Target, N-acetyltransferase from Lactobacillaceae: MIQLPKNIYFVIDARCGDYQRVAELLNQFGLNDGDENVQRATFNASHGVAFLYDGDRLIGCGRVLSDGISQAAIYNIAIDVGYHGQHLGQALMQHFIERYRACNIILYTHPETIGWYEKIGFHKMNTGLAIFAPSSAAWMQSEGFFE

Starting nanobody, numbered sequentially along the chain: DVQLVESGGGLVQAGGSLRVSCAASGRTSSIYTMGWFRQAPGKEREFVAAIILSSGRTYYADSVKGRFTISRDSAKNTVYLQMNSLKPEDTAVYYCAAYLRGNRGLGAALPELGYWGQGTQVTVSS

In silico complex, binder last:
């Protein structure tokens, strides 16, 4: 279990999210094609959310689509680039893994990053199938997300 | 697969300036953000600066704002860190980092996973 730095803490209530900061964090890594309002909507529609705060500053986020019973899908994991190197991404993932331990937990990620998730307990899924939205499919294919 | 090579480190007097650079090679079309971190002896690695390659948007640690400038070469996957008004407390190994591009709908991003260079030593004498 990763211990958080003393000044950093979890918030798990979607009503307490700073969605302007969420949009900014996602933009730092090209994960954002929607604004604060889109992020507020998607996070508030999620079964579970988690934010990391340093005082009043939101510095990490993630959300889970789930029935809370058997299936969980993890989305929009990001840590402010200024806070990298402190194992905060691992702490956020461990939070979700523990919270949803009774579910099948799934995700997809860039092929270059599969190894990071394998180190924290994920297995490459041989039978995954997806239809990706037309707006991103060509880029995802060229990057090797699918054949 | 991305390789990062830092250069330009060295010894400089307090108050002086130095520019370090980082060149990326390999699968560079997937890189979205590049940045600099530093680690002084006996201390944890800390963030210095980052830049989004496509937009040029920059981020700085408070301790370096107004003194350091990160920039990119639009023709190459190379970033620079111009360090002005250097202080002895800026002495550290400076590491380049690169982060792969995500996309809308990408399940789990790479919250702390980046490619890292080997580092370049910057020493600021009083």
């Amino acid at each position: 279990m990763i211990q958080l730095p003393k000044n950093i803490y979890f918030v798990i209530d979607a009503r307490c999210g700073d969605y302007q900061r969420v949009a900014e964090l996602l933009n730092q890594f090209g994960l954002n094609d929607g604004d604060e309002n889109v992020q507020r909507a998607t996070f508030n529609a999620s079964h579970g959310v988690a934010f990391l705060y340093d005082g009043d500053r939101l510095i990490g986020c993630g959300r889970v689509l789930s029935d809370g019973i058997s299936q969980a899908a993890i989305y929009n994991i990001a840590i402010d680039v200024g806070y990298h190197g402190q194992h905060l991404g691992q702490a956020l993932m461990q939070h979700f893994i523990e919270r949803y331990r009774a579910c099948n937990i799934i995700l997809y990620t860039h092929p270059e990053t599969i190894g990071w998730y394998e180190k924290i307990g994920f297995h490459k899924m041989n039978t995954g199938l997806a239809i990706f939205a037309p707006s991103s499919a060509a880029w995802m294919q060229s990057e090797g997300f699918f054949e | 697969d991305v390789q990062l090579v830092e250069s330009g480190g060295g010894l400089v007097q307090a108050g002086g300036s130095l520019r370090v650079s980082c060149a990326a090679s390999g699968r560079t079309s997937s890189i979205y953000t590049m940045g600099w971190f530093r680690q002084a002896p006996g201390k944890e690695r800390e963030f210095v600066a980052a830049i989004i390659l496509s937009s040029g948007r920059t981020y700085y640690a408070d301790s370096v704002k107004g003194r350091f400038t990160i920039s990119r070469d639009s023709a190459k996957n190379t970033v620079y860190l111009q360090m002005n008004s250097l202080k002895p407390e800026d002495t550290a190994v400076y590491y380049c980092a690169a982060y792969l591009r995500g996309n809308r709908g990408l399940g789990a991003a790479l919250p702390e996973l980046g490619y890292w260079g080997q580092g370049t030593q910057v020493t600021v004498s009083s």

All structures and binding effects described here are computed, and none has been measured experimentally.

## Round 1

The model suggests that R27K/Y59F leaves affinity lower than that of the starting design, the initial reference. In CDR1, R27 forms a salt bridge with target E143, whereas lysine only grazes target E112. In CDR2, F59 still packs against target Q28 but, lacking a hydroxyl, loses the hydrogen bond to target E24. Either polar loss could be responsible, and the reference stands.

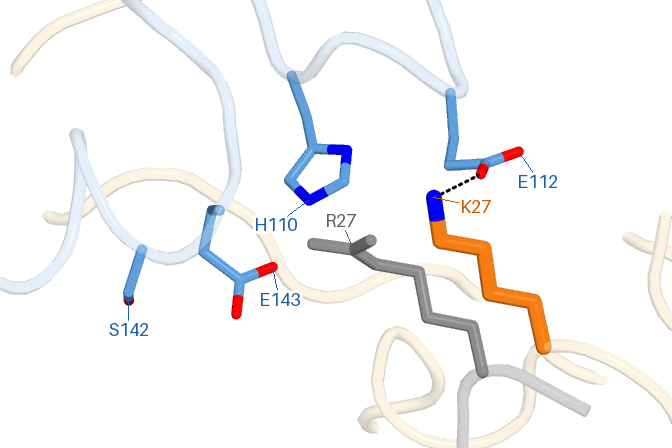
R27K near target E112 and E143, with the old side chain gray, the new one orange and target residues blue. Here and below, any dashes link polar atoms that lie close in one sampled model; some don't hold up in repeat predictions, and the text doesn't count them.

## Round 2

For I52V/G107L/A108L/L110I, the predicted verdict is a loss. V52 in CDR2 gives up packing on target N27. In CDR3, both new leucines form backbone hydrogen bonds with target I77, replacing those to target N76, Y108 and T109, and I110 lies against target W116 instead of T113. The added bulk may displace the loop from its backbone pairing. The edits are dropped.

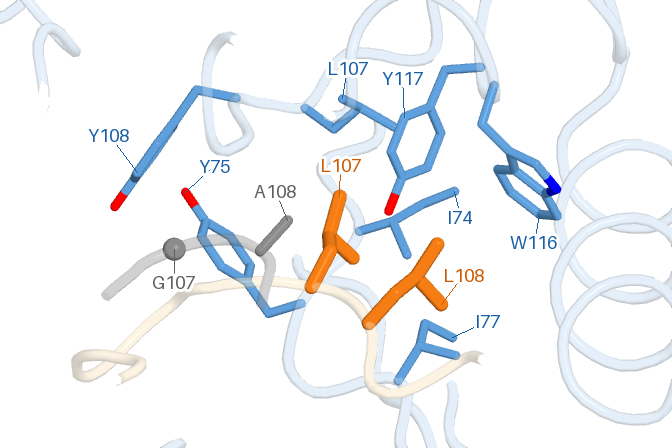
A108L and G107L near target Y75, I77, Y108 and W116.

## Round 3

Modelled engagement of the target by the S30K/G105Q variant wanes. K30 in CDR1 turns a hydrogen bond with target E143 into a salt bridge, and Q105 in CDR3 packs against target Y75 and Y108, where glycine has no stable contact. Binder A109 loses touch with target L31, but the contacts do not clearly explain the decline. The reference is unchanged.

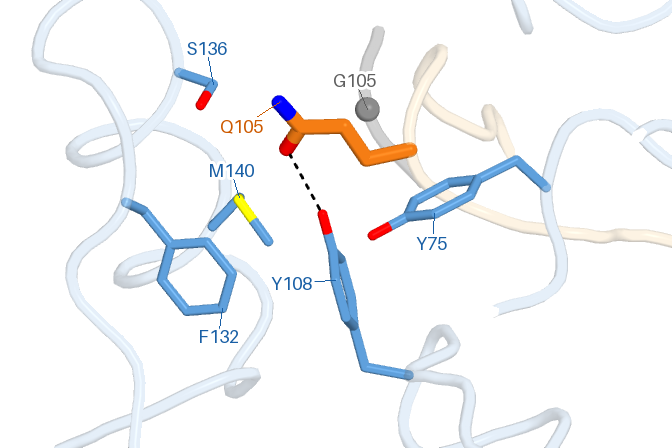
G105Q beside target Y75 and Y108.

## Round 4

With R104V/G107E, predicted affinity falls. V104 loses the arginine's contact with target D33. E107 packs on target I77 and hydrogen-bonds to target Y117, but the pose shifts and backbone bonds to target N76 and Y108 disappear. Together with round 2, this suggests that binder position 107 has little room for a side chain. Neither edit is kept.

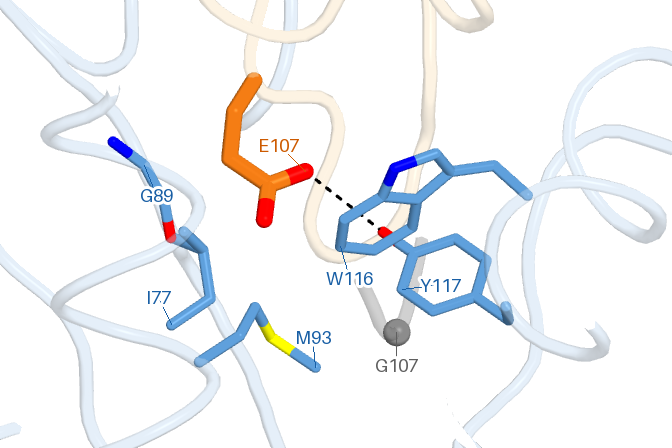
G107E near target I77, W116 and Y117.

## Round 5

Model output for T33L/L106A/E112D/G114A indicates improved binding. L33 in CDR1 trades a hydrogen bond to the backbone of target Q28 for packing against target F29 and V81, a hydrophobic pair suited to leucine. In CDR3, the shorter D112 leaves target H87, L88 and G89 for W116. A106 touches the target only lightly, like the leucine it replaces, and A114 has no stable contact. No edit is isolated, and all four enter the reference.

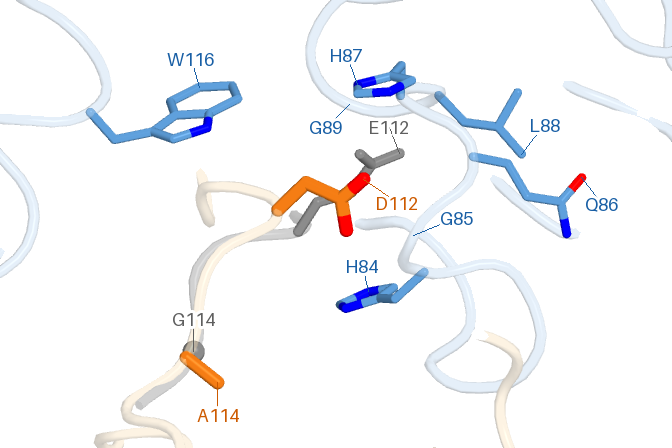
Binder E112D and G114A near target H87, L88, G89 and W116.

## Round 6

Once S30G/L33F/Y99S/L110D is introduced, the nanobody is predicted to bind far more weakly. No reliable pose emerges, so only the old contacts can be read. S30 hydrogen-bonds to target E143, while L33 and the CDR3 residues Y99 and L110 all pack on target F29. Removing an aromatic ring and adding a charge plausibly disrupts this hydrophobic cluster. The variant is discarded.

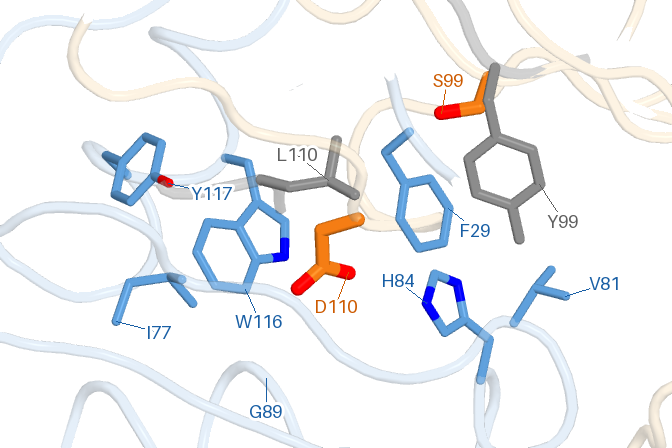
L110D and Y99S laid onto the reference pose, near target F29, V81 and H84.

## Round 7

The model suggests that L110V/P111A raises affinity. Binder position 110 moves from target F29 to G89 and W116. Position 111 leaves target W116 for H84, adding a hydrogen bond through its own backbone. Binder A109 now covers target F29, and framework F37 reaches target V81. Smaller residues and release of the proline constraint may let CDR3 settle more closely. The variant becomes the reference.

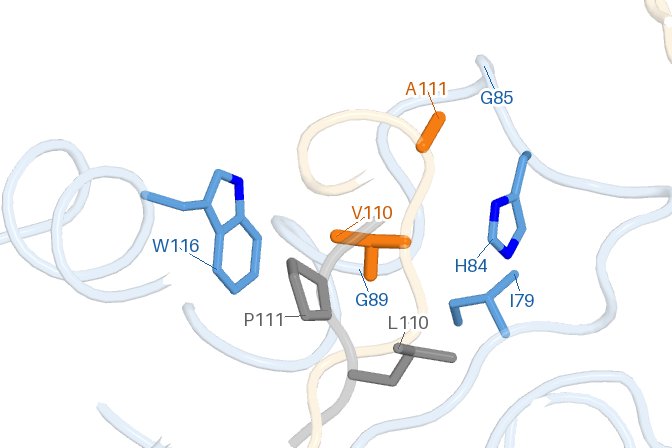
L110V and P111A near target H84, G89 and W116.

## Round 8

For R104G/Y115R, the predicted verdict is neutral. G104 exchanges the arginine's glancing contacts for a backbone hydrogen bond with target L31. R115 in CDR3 converts a hydrogen bond with target E112 into a salt bridge, while binder N103 loses contact with target F145. Gains and losses may cancel, and the pair is not adopted.

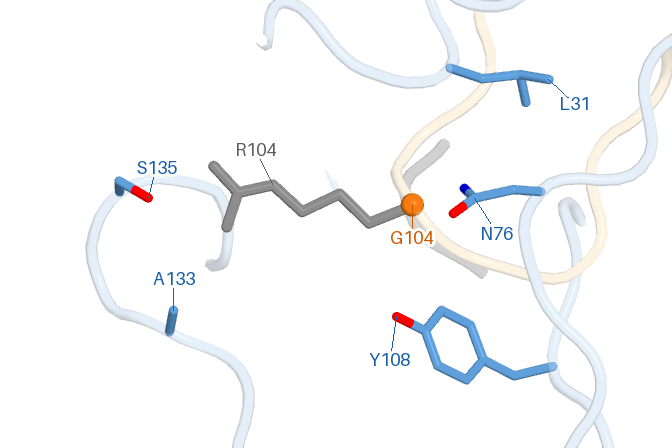
R104G near target L31, N76 and Y108.

## Round 9

Modelled engagement of the target by the L100F/N103G/R104G/A108T variant intensifies. Within CDR3, F100 retains the leucine's packing on target H110 and E112. G103 gives up target W139 and F145, and the two new glycines pair with the backbone of target G30 and L31. T108 moves from target I77, W116 and Y117 to T113. Glycine's flexibility may let the two main chains approach, although credit cannot be divided. All four edits are carried forward.

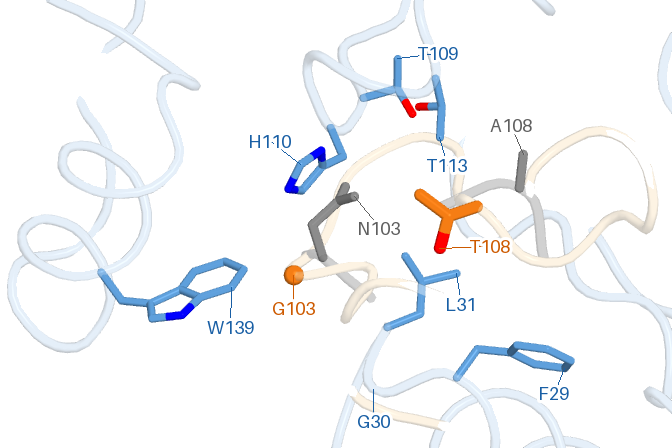
N103G and A108T near target G30, L31, T113 and W139.

## Round 10

With R27L/F100N/A106Y/A109Q, predicted affinity falls. L27 forfeits salt bridges to target E112 and E143, and N100 barely reaches the surface that phenylalanine covers. In the reference, A106 forms backbone hydrogen bonds with target N76, I77 and Y108, all of which tyrosine loses, perhaps because it cannot sit as deeply. Q109 swaps backbone bonds to target I79 and H84 for one to I77. The reference stands.

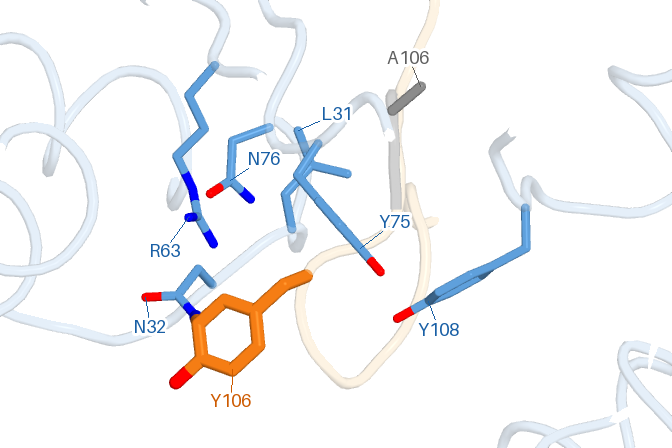
A106Y near target L31, Y75, N76 and Y108.

## Round 11

Model output for S30R/R101L/G102Y/L113M indicates impaired binding. R30 gains a salt bridge to target E143 as binder R27 loses its own, suggesting competition for one carboxylate. In CDR3, L101 loses target D33 and W139. Y102 reaches target H110, E112 and T113 but no longer pairs with the backbone of target F29. M113 keeps the leucine's contacts with target T113 and W116. None is retained.

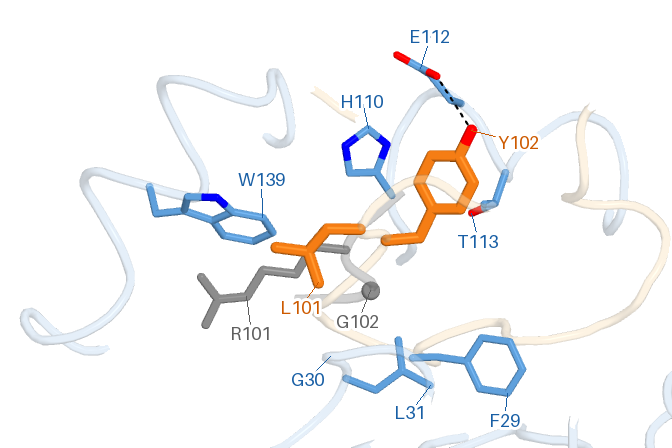
G102Y and R101L near target F29, G30, H110, E112 and W139.

## Round 12

Once Y32W/Y115R is introduced, the nanobody is predicted to bind more tightly. W32 in CDR1 preserves packing on target F29 and G30 and hydrogen-bonds to the backbone of target Q28 as well as N27. R115 replaces the tyrosine's hydrogen bond to target E112 with a salt bridge and a bond to that residue's backbone. Binder D1 and R27 also gain contacts there. Y115R is part of the neutral pair in round 8, which hints at a role for tryptophan, but the backgrounds differ. Both edits join the reference.

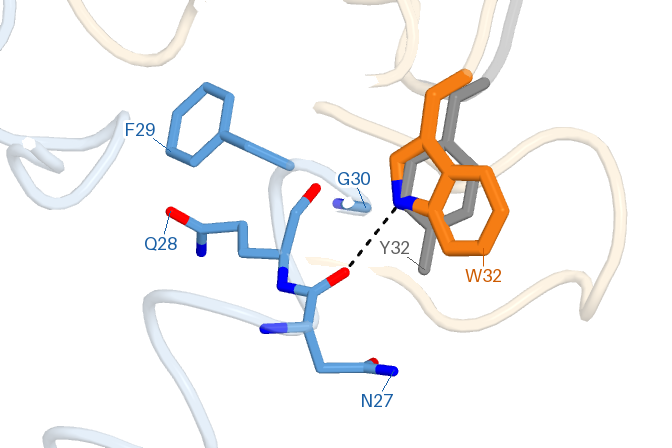
Y32W beside target N27, Q28, F29 and G30.

## Round 13

The model suggests that W32N/A106L/T108S/R115Y leaves affinity far lower. N32 loses the ring's packing on target F29 and G30. L106 contacts target Y108 but lacks the alanine's backbone bonds, echoing the tyrosine of round 10. S108 loses target T113, and Y115 cannot form the salt bridge to target E112. Several anchors weaken together, which may explain the size of the drop. The reference is kept.

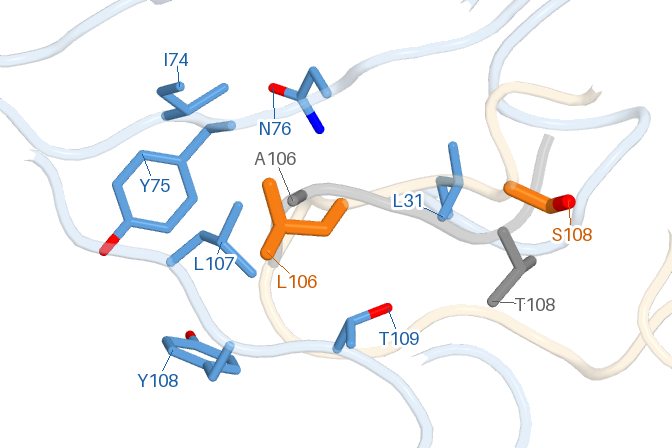
A106L and T108S near target N76, L107, Y108 and T109.

## Round 14

For S30R/Y99L/R101W/A111L, the predicted verdict is a large loss. L99 keeps target F29 but loses V81 and H84, and L111 only brushes target H84, without the alanine's backbone bond. R30 again forms a salt bridge with target E143, while binder R27 loses contacts. W101 adds target E143 to its existing partners, G30 and W139. These additions apparently cannot offset the weakened hold on target H84, and the edits are dropped.

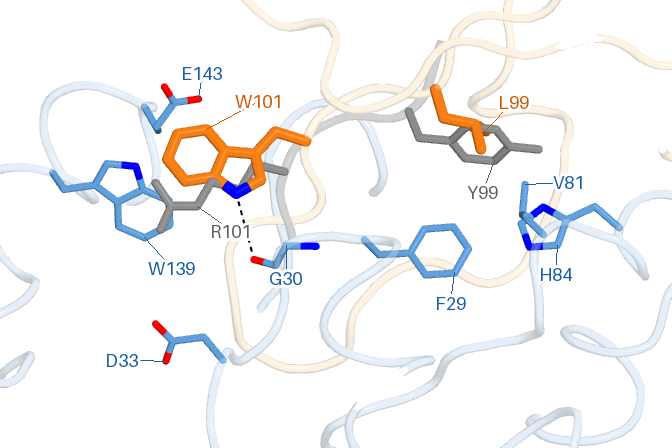
R101W and Y99L near target F29, V81, H84 and W139.

## Round 15

Modelled engagement of the target by the G102Y/T108V variant wanes. Y102 packs on target H110, E112 and T113 at the expense of backbone bonds to target F29 and G30. V108 adds target W116 and Y117 to the threonine's contact with T113, while binder D1 and R27 lose contacts with target E112. As in round 11, extra packing seems a poor substitute for the glycine's backbone pairing. The reference stands.

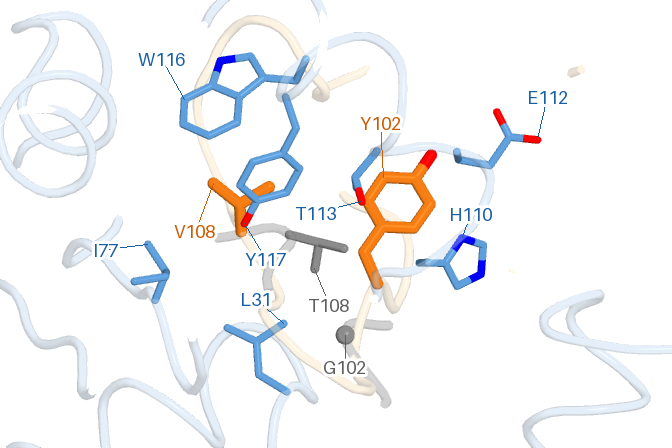
G102Y and T108V near target H110, E112, T113 and W116.

## Overall design and target preferences

The best design combines the edits of rounds 5, 7, 9 and 12. It has a confidently modelled interface and is predicted to bind far better than the starting nanobody.

Final sequence: DVQLVESGGGLVQAGGSLRVSCAASGRTSSIWLMGWFRQAPGKEREFVAAIILSSGRTYYADSVKGRFTISRDSAKNTVYLQMNSLKPEDTAVYYCAAYFRGGGGAGTAVADLARWGQGTQVTVSS

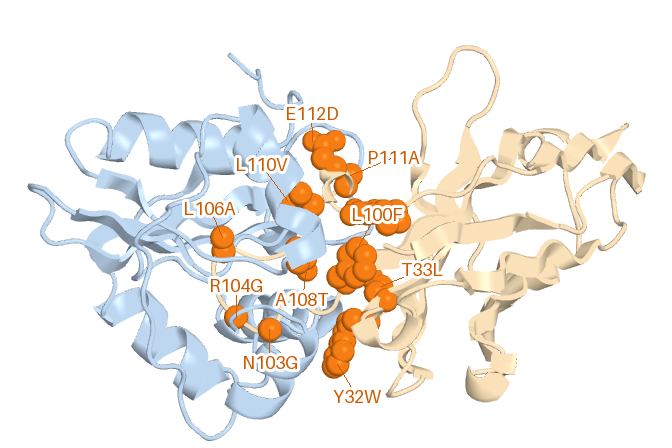
The final complex, with the target pale blue, the binder pale orange and side chains that differ from the start as orange spheres.

Because every round combines edits, preferences at single positions are inferences. The predictions favor a CDR3 that meets the target largely through its main chain. Glycines at binder positions 102 to 105 and 107, with alanines at 106 and 109, allow hydrogen bonds to target F29 to L31, N76, I77, I79, Y108 and T109.

Around this stretch, the models favor aromatic and hydrophobic side chains. Binder W32, L33 and Y99 cover target F29, and framework F37 and F47 lie against target V81. Binder Y99 and A111 hold target H84, F100 rests on target H110, and V110 and L113 pack on target W116. Arginines at binder positions 27 and 115 complement target E112, with R27 also reaching E143, where a small, neutral S30 suffices.

The predictions argue against bulk in the glycine- and alanine-rich stretch, even when it adds contacts. They also disfavor variants with a positive charge at binder position 30, a negative charge at 110, or no aromatic ring at 32 or 99.